# Changing a minibinder against a Panacea domain protein

The target is the Antitoxin SocA-like Panacea domain-containing protein.

Target sequence: MTYSALEVARYIIHHEAQQGRTVSNLRLQKLLYFVQAQFAVNATNGQPCFKDRMEAWDFGPVVPVVYREYKYYGSAVIPYDNCAQASISTRDRALIDAMLDYCAKYSTTALVRITHAQAPWKDAYRNGFNNEITPEAIRLYFGRS

Starting binder: MLSEAERSERIRKILRGLSPEEARRFKRLLERYRDDEGFQRAFADGDDPAQVRETILEFIADEDEEE

This is the structural model for those sequences.
């Protein structure tokens, strides 16, 4: 099933809080990118987690609709959101959780650096400012195994 | 495509509002990531200096965790 990026973002914040981890707006954007990659590899029929536009910004992938939602907090920790109504299926939550727990060993800076080394960001970034990182670009890069 | 003088002025704008310690740590980040296209474009030609400064503060905090 495909969700809104805002719904996925709220779930990510909730999950990280349950694990005792904090999330900034910048980190949230990197996590959304890796969650999208997780679905490209492991979701049924390679269905994307969300279809909201993702762009290549200077500090890595960004989902602008989500970025604007949390822009108020600047670089600060986003407050815990206890509105975790589960429109996300149990199977899809398991995929998301696994990716978030894997990413937890990396700092936000490390995640940014990782995205700068990967084709989805690099190819979009080289063509100008704020170019789209498509679900297809993500699927081509991560789905090759 | 900023000149050296223009780039220096932009760096000064980014440094405005940082504590002396934060400014020293930002300068280390500039050198550490000198070869990273995204970082270099952000610092030299990128978004509003205030937004870049917010991101720098987060990277500085990451350094503390890595030590």
């Amino acid at each position: 099933m495909t969700y809104s990026a805002l719904e996925v973002a709220r779930y990510i914040i909730h999950h990280e809080a349950q694990q005792g981890r904090t999330v900034s707006n910048l980190r949230l954007q990197k996590l959304l990118y890796f969650v999208q990659a997780q679905f490209a590899v492991n979701a049924t029929n390679g269905q994307p987690c969300f279809k909201d536009r993702m762009e290549a910004w200077d500090f890595g992938p960004v989902v602008p609709v989500v970025y604007r939602e949390y822009k108020y907090y600047g670089s600060a920790v986003i407050p815990y959101d206890n509105c975790a109504q589960a429109s996300i299926s149990t199977r899809d939550r398991a995929l998301i959780d696994a990716m978030l727990d894997y990413c937890a060993k990396y700092s936000t800076t490390a995640l940014v650096r990782i995205t700068h080394a990967q084709a989805p960001w690099k190819d979009a970034y080289r063509n100008g400012f704020n170019n789209e990182i498509t679900p297809e670009a993500i699927r081509l890069y991560f789905g090759r195994s | 495509m900023l000149s050296e003088a223009e780039r220096s002025e932009r760096i000064r704008k980014i440094l405005r509002g940082l504590s002396p310690e934060e400014a020293r740590r930002f300068k280390r980040l500039l050198e550490r990531y000198r070869d990273d296209e995204g970082f270099q474009r952000a610092f030299a030609d990128g978004d509003d200096p205030a937004q870049v400064r917010e991101t720098i503060l987060e990277f500085i905090a990451d350094e503390d965790e890595e030590e």

Every structure and binding outcome here is a computed prediction, with no experimental measurement behind it.

Mutant 1. Problem: Binder G38, in helix 3, grazes target D58, H116, W121 and Y125. Suppose G38A were present. Would predicted binding be poorer? Solution: Yes, so the starting design remains the baseline. Alanine rests against target H116 and W121, while binder D36 loses its hold on H116. The contacts alone do not explain why this trade is unfavorable.

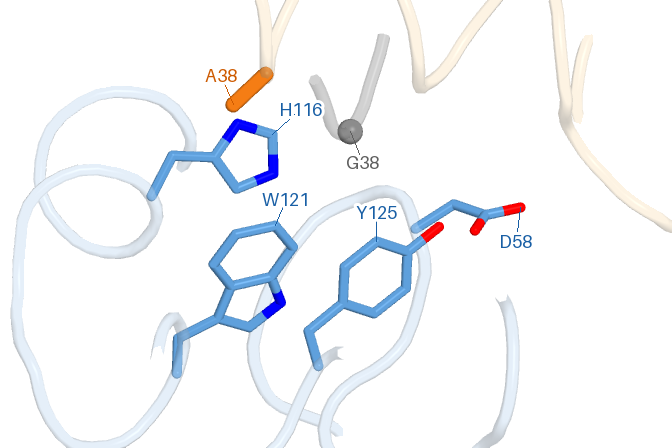
G38A beside target D58, H116, W121 and Y125, with the old side chain gray, the new one orange and target residues blue. Only one of the repeated predictions is pictured each time, with dashes for its possible hydrogen bonds; a bond that most other predictions lack is treated as absent in the text.

Mutant 2. Problem: Binder R41, in helix 3, hydrogen-bonds to target Y125 and lies against it and F129. Is the binder improved by R41F? Solution: It appears not; predicted binding is far worse, and no reliable pose emerges. Phenylalanine cannot make that hydrogen bond, which may matter even among aromatic neighbors.

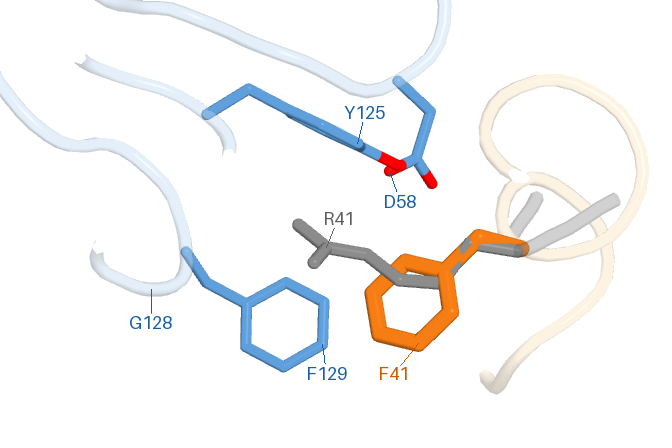
R41F laid onto the earlier design's pose, near target D58, Y125, G128 and F129.

Mutant 3. Problem: Binder F39, in helix 3, contacts target F59, V112, R113 and H116. Binder E58, in helix 4, hydrogen-bonds to target S24 and touches L26. With F39L and E58D, would the binder hold on more firmly? Solution: No, less firmly, by prediction. Aspartate keeps both partners, but leucine reaches only target F59, and binder D36 leaves target H116. Losing the broad ring is a plausible cause, though the changes are not separated.

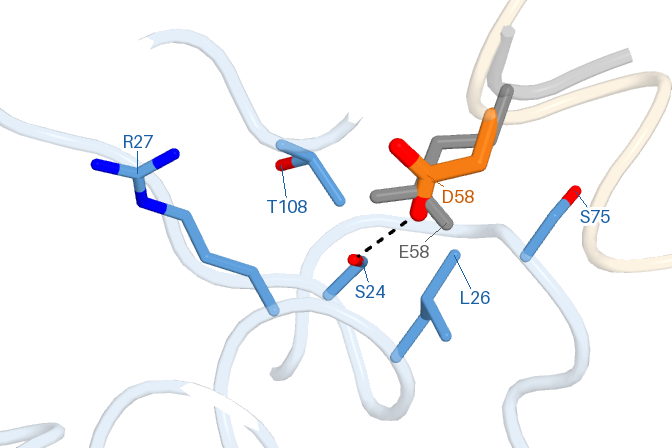
E58D near target S24, L26 and T108.

Mutant 4. Problem: Binder G38 sits loosely beside target H116 and W121. Is G38F an upgrade or a downgrade? Solution: Neither; it is a predicted sideways move and is not kept. The ring meets target H116, W121 and K122, perhaps offsetting the contacts lost between binder D36 and target H116, and between binder F39 and target F59.

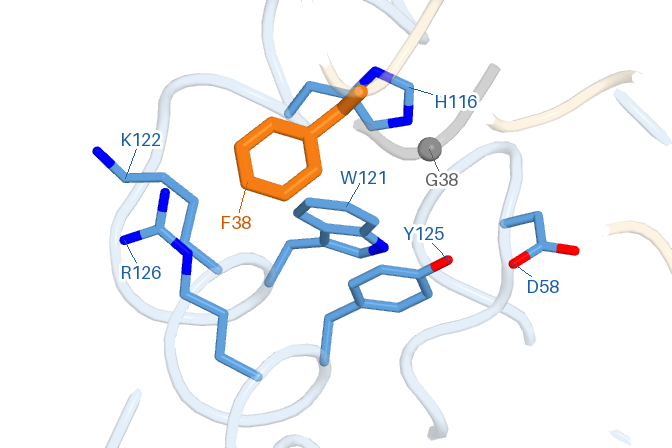
G38F near target H116, W121 and K122.

Mutant 5. Problem: In helix 4, binder T55 touches target F59, while binder E58 hydrogen-bonds to target S24. Are T55N and E58N expected to increase affinity? Solution: No; a large decrease is expected, with no dependable pose. Placing an amide against an aromatic ring could hurt, as could shortening and neutralizing the glutamate.

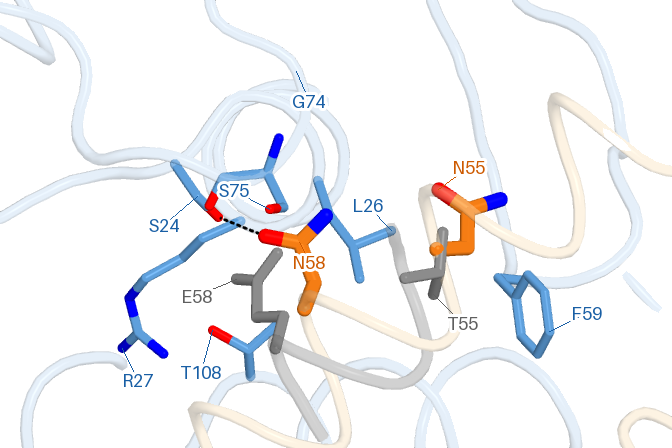
T55N and E58N near target S24, L26 and F59.

Mutant 6. Problem: Binder D62, in helix 4, touches target S107 and hydrogen-bonds to the T108 and T109 backbone and the T109 side chain. Should D62N keep, gain or lose binding? Solution: It is predicted to lose binding. Asparagine only brushes target T109. Backbone NH groups at the start of this target helix probably prefer a carboxylate, with its negative charge and two accepting oxygens.

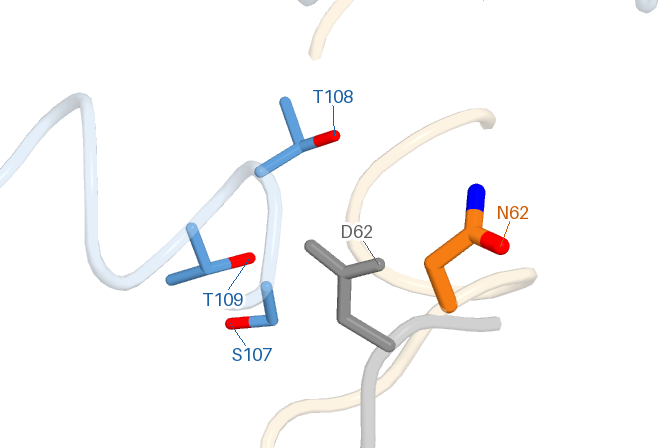
D62N beside target S107, T108 and T109.

Mutant 7. Problem: Binder R41 hydrogen-bonds to target Y125, and binder E54, in helix 4, to target S75. Suppose R41H and E54L were present. Would the binder be poorer? Solution: Yes, a poorer one is predicted. Histidine bonds to target D58, leaving Y125 and F129, while leucine only skims target G74 and S75. Either histidine's shorter reach or leucine's lack of a polar tip could be responsible.

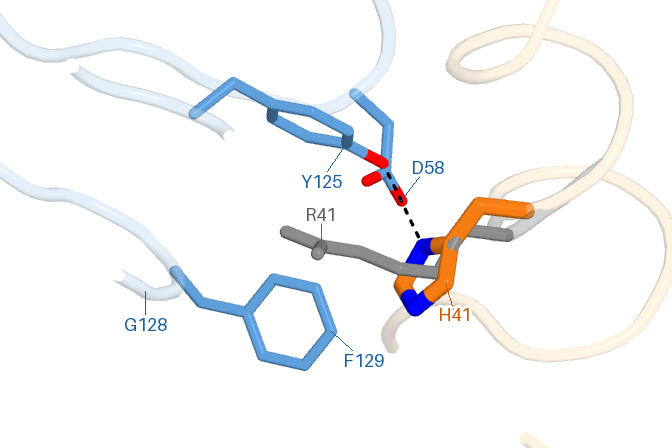
R41H near target D58, Y125 and F129.

Mutant 8. Problem: Binder E54 bonds to target S75, and binder T55 leans on target F59. Is the binder improved by E54D with T55A? Solution: It appears not; predicted binding hardly changes, and the baseline stays. Aspartate touches target G74 and S75 without the hydrogen bond, while binder A55 and V52 both meet target F59. A polar loss and a packing gain may cancel.

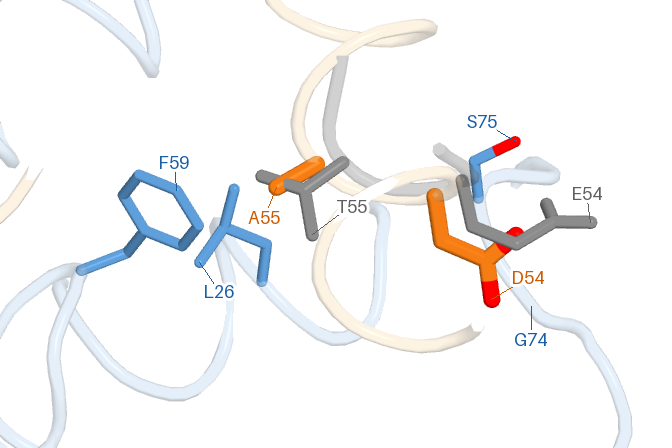
E54D and T55A near target L26, F59, G74 and S75.

Mutant 9. Problem: Binder R10, in helix 1, has no lasting target contact, whereas binder F39 spans target F59, V112, R113 and H116. Would R10M with F39L give a firmer hold? Solution: No, the modelled hold is weaker. Methionine stays off the target, leucine retains only target R113, and binder D36 again leaves target H116. Both mutants carrying F39L suggest that leucine covers this patch poorly, although neither isolates it.

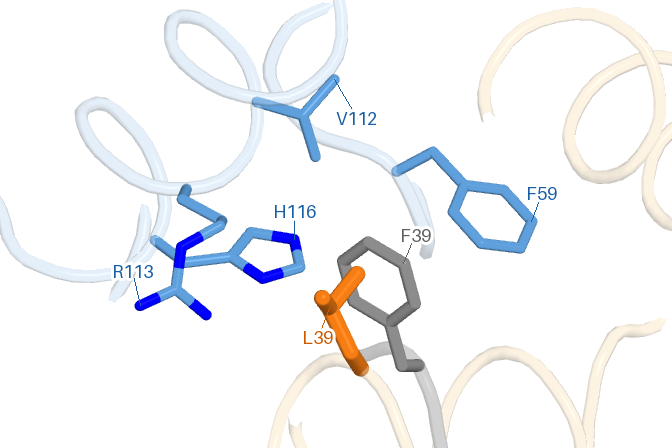
F39L near target F59, V112, R113 and H116.

Mutant 10. Problem: Binder R10 lacks a steady partner, and binder E54 bonds to target S75. Is R10M with E54D an upgrade or a downgrade? Solution: A predicted downgrade. The shorter acid touches S75 without bonding, and the salt bridge from binder D36 to target R113 disappears. Reduced reach may contribute, but an indirect effect of R10M remains possible.

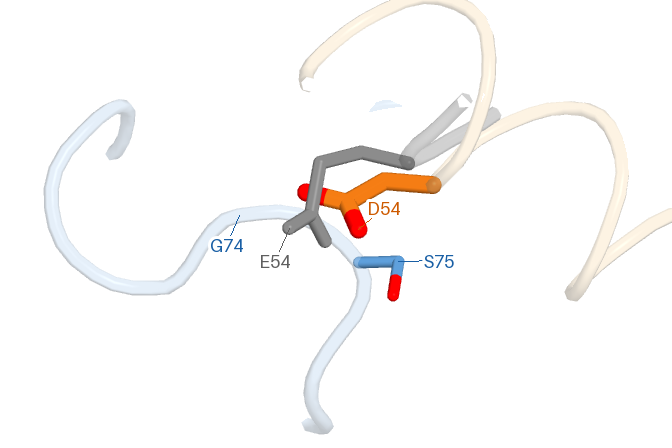
E54D beside target G74 and S75.

Mutant 11. Problem: Binder D36, in a loop, forms a salt bridge with target R113 and a hydrogen bond with H116. Is D36Y expected to increase affinity? Solution: No; a large decrease is expected, and the binder cannot be placed with confidence. A bulky, neutral ring presumably suits these partners less well than a small acid does.

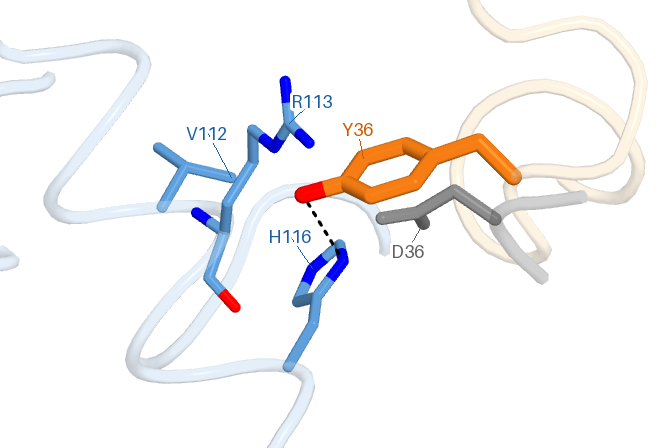
D36Y near target V112, R113 and H116.

Mutant 12. Problem: Binder D36 pairs with target R113, and binder E66, in helix 4, hydrogen-bonds to target S107. Should D36F with E66D keep, gain or lose binding? Solution: A heavy loss is predicted, again without a trustworthy pose. The resemblance to D36Y points toward the missing charge at position 36, though E66D may contribute.

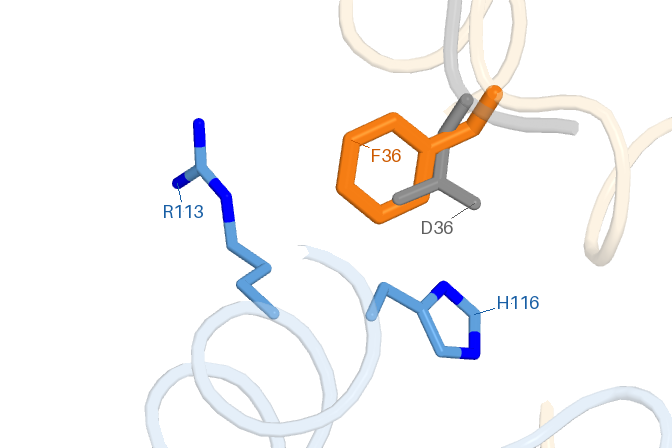
D36F beside target R113 and H116.

Mutant 13. Problem: Binder T55 rests on target F59. Suppose T55A were present alone. Would the binder be poorer? Solution: No, it is predicted to be better, and it becomes the baseline. Alanine keeps the contact, binder D47 gains hydrogen bonds to target D58, and binder D45 meets target F129, although binder E66 releases target S107. A smaller, nonpolar side chain may let the binder settle more snugly. By comparison, E54D seems to cancel this benefit in mutant 8.

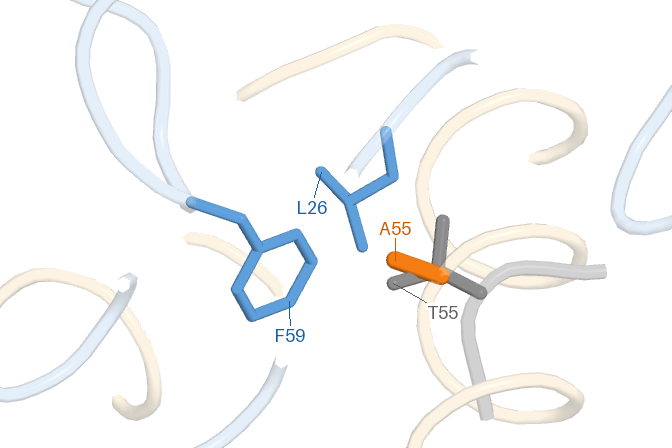
T55A beside target L26 and F59.

Mutant 14. Problem: Binder E54 now touches target G74, while binder D62 still bonds to target T108 and T109. Is the binder improved by E54H with D62T? Solution: It appears not; predicted binding worsens sharply. Histidine meets target S75, and threonine bonds to T109 but misses the backbone. Binder D47 also lets go of target D58. As with D62N, losing the carboxylate is a likely cost, though E54H may share the blame.

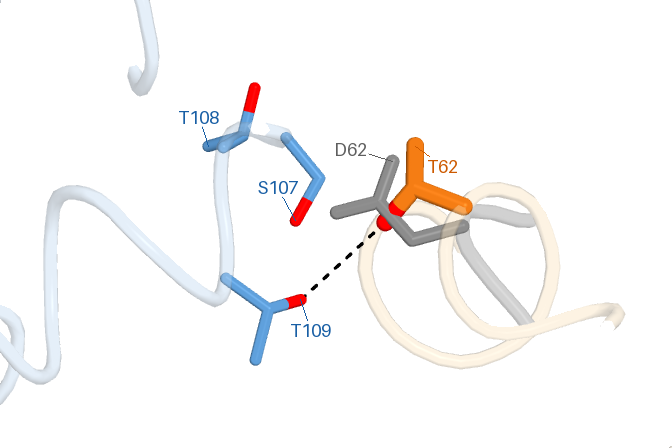
D62T beside target S107, T108 and T109.

Mutant 15. Problem: Binder K27, in helix 2, has no stable target contact. Binder loop residue D47 touches target W57 and hydrogen-bonds to D58 despite their like charges. Would K27L with D47P tighten the hold? Solution: No, a looser hold is predicted. Leucine finds no partner, and proline meets target F129 instead of W57 and D58. Proline lacks both a backbone NH and a polar side chain, which could explain the lost bonds, but K27L's effect is unknown.

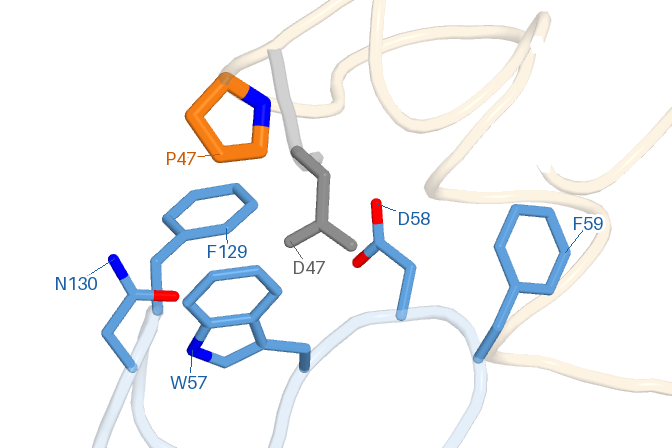
D47P near target W57, D58 and F129.

Mutant 16. Problem: Binder G38 grazes target H116, and binder D47 engages target W57 and D58. Is G38S with D47S an upgrade or a downgrade? Solution: A downgrade, as computed. Binder S38 meets target H116 as binder D36 loses it, and binder S47 keeps only the backbone bond to target D58. These losses may outweigh any relief from charge repulsion.

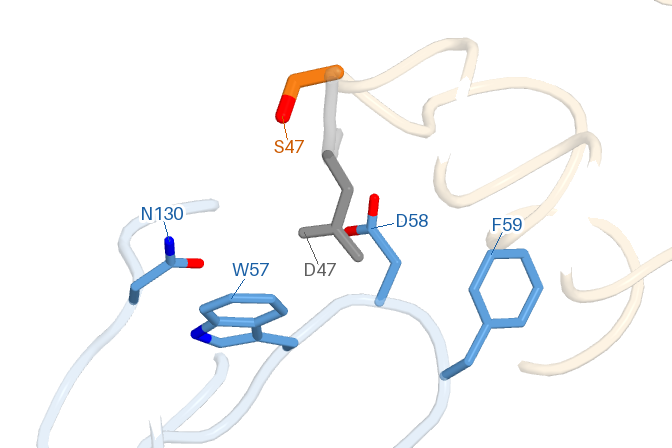
D47S near target W57, D58, F59 and N130.

Mutant 17. Problem: Binder loop residue G46 lightly brushes target D58 and F129. Is G46Y expected to increase affinity? Solution: No; a steep decrease is expected. Tyrosine scarcely reaches D58, binder D36 loses target H116, and binder F39 loses target F59. The loop may need backbone angles that glycine adopts most easily.

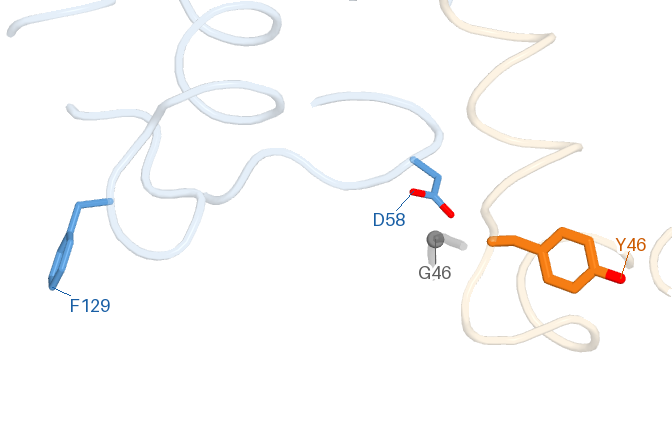
G46Y near target D58 and F129.

Mutant 18. Problem: Binder R10 now skims target D58. Binder E37, in helix 3, touches target Y125 and forms a salt bridge with R126. Should R10K with E37W keep, gain or lose binding? Solution: A large loss is predicted. Lysine makes no steady contact, and tryptophan keeps Y125 but cannot form the salt bridge. The broken charge pair is the likelier cause, though it is not tested alone.

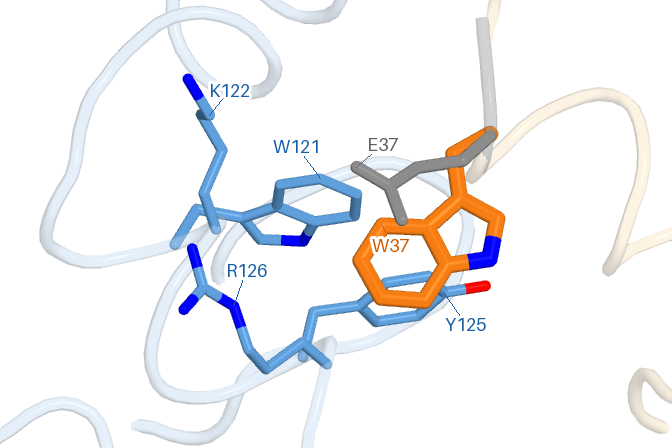
E37W near target W121, K122, Y125 and R126.

Mutant 19. Problem: Binder Q51, in helix 4, lies against target W57 and Y67, while the binder's terminal E67 has no steady partner. Suppose Q51F and E67Q were present. Would the binder be poorer? Solution: No, a better one is predicted, and both changes join the baseline. Phenylalanine retains target W57 and Y67 and adds L26 and F59. Filling this largely aromatic patch probably explains the gain, though E67Q may contribute.

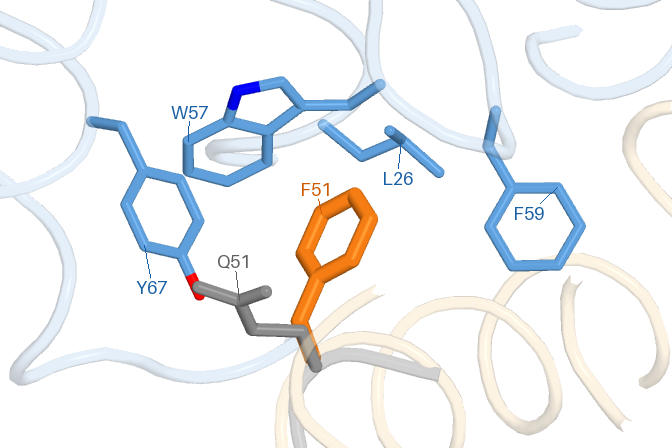
Q51F among target L26, W57, F59 and Y67.

The best design carries T55A, Q51F and E67Q. It is predicted to bind far better than the start, with a confidently modelled interface.

Final binder: MLSEAERSERIRKILRGLSPEEARRFKRLLERYRDDEGFQRAFADGDDPAFVREAILEFIADEDEEQ

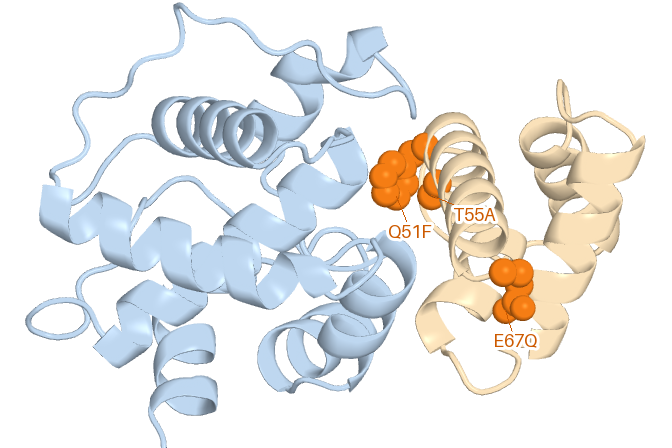
The final complex, with the target pale blue, the binder pale orange and side chains that differ from the start as orange spheres.

For this target, the predictions favor a nonpolar center around target F59, formed by binder F39, A42, F51, V52, A55 and F59. Size appears to matter within it: alanine does better than threonine at 55, while aromatic rings look preferable at 39 and 51, judging from paired changes.

Around that center, they favor specific polar partners. Binder D36 supplies an acid for target R113 and H116, and binder D62 supplies another for the backbone of target T108 and T109. Binder R41 offers a long hydrogen-bond donor to target Y125. Less directly, the results support keeping the binder's acids at 37, 47, 54 and 58.

The predictions argue against aromatic replacements at binder positions 36, 41 and 46, and probably 37, and against neutralizing D62. Enlarging binder G38 brings no predicted gain, since each replacement tried picks up contacts while costing others.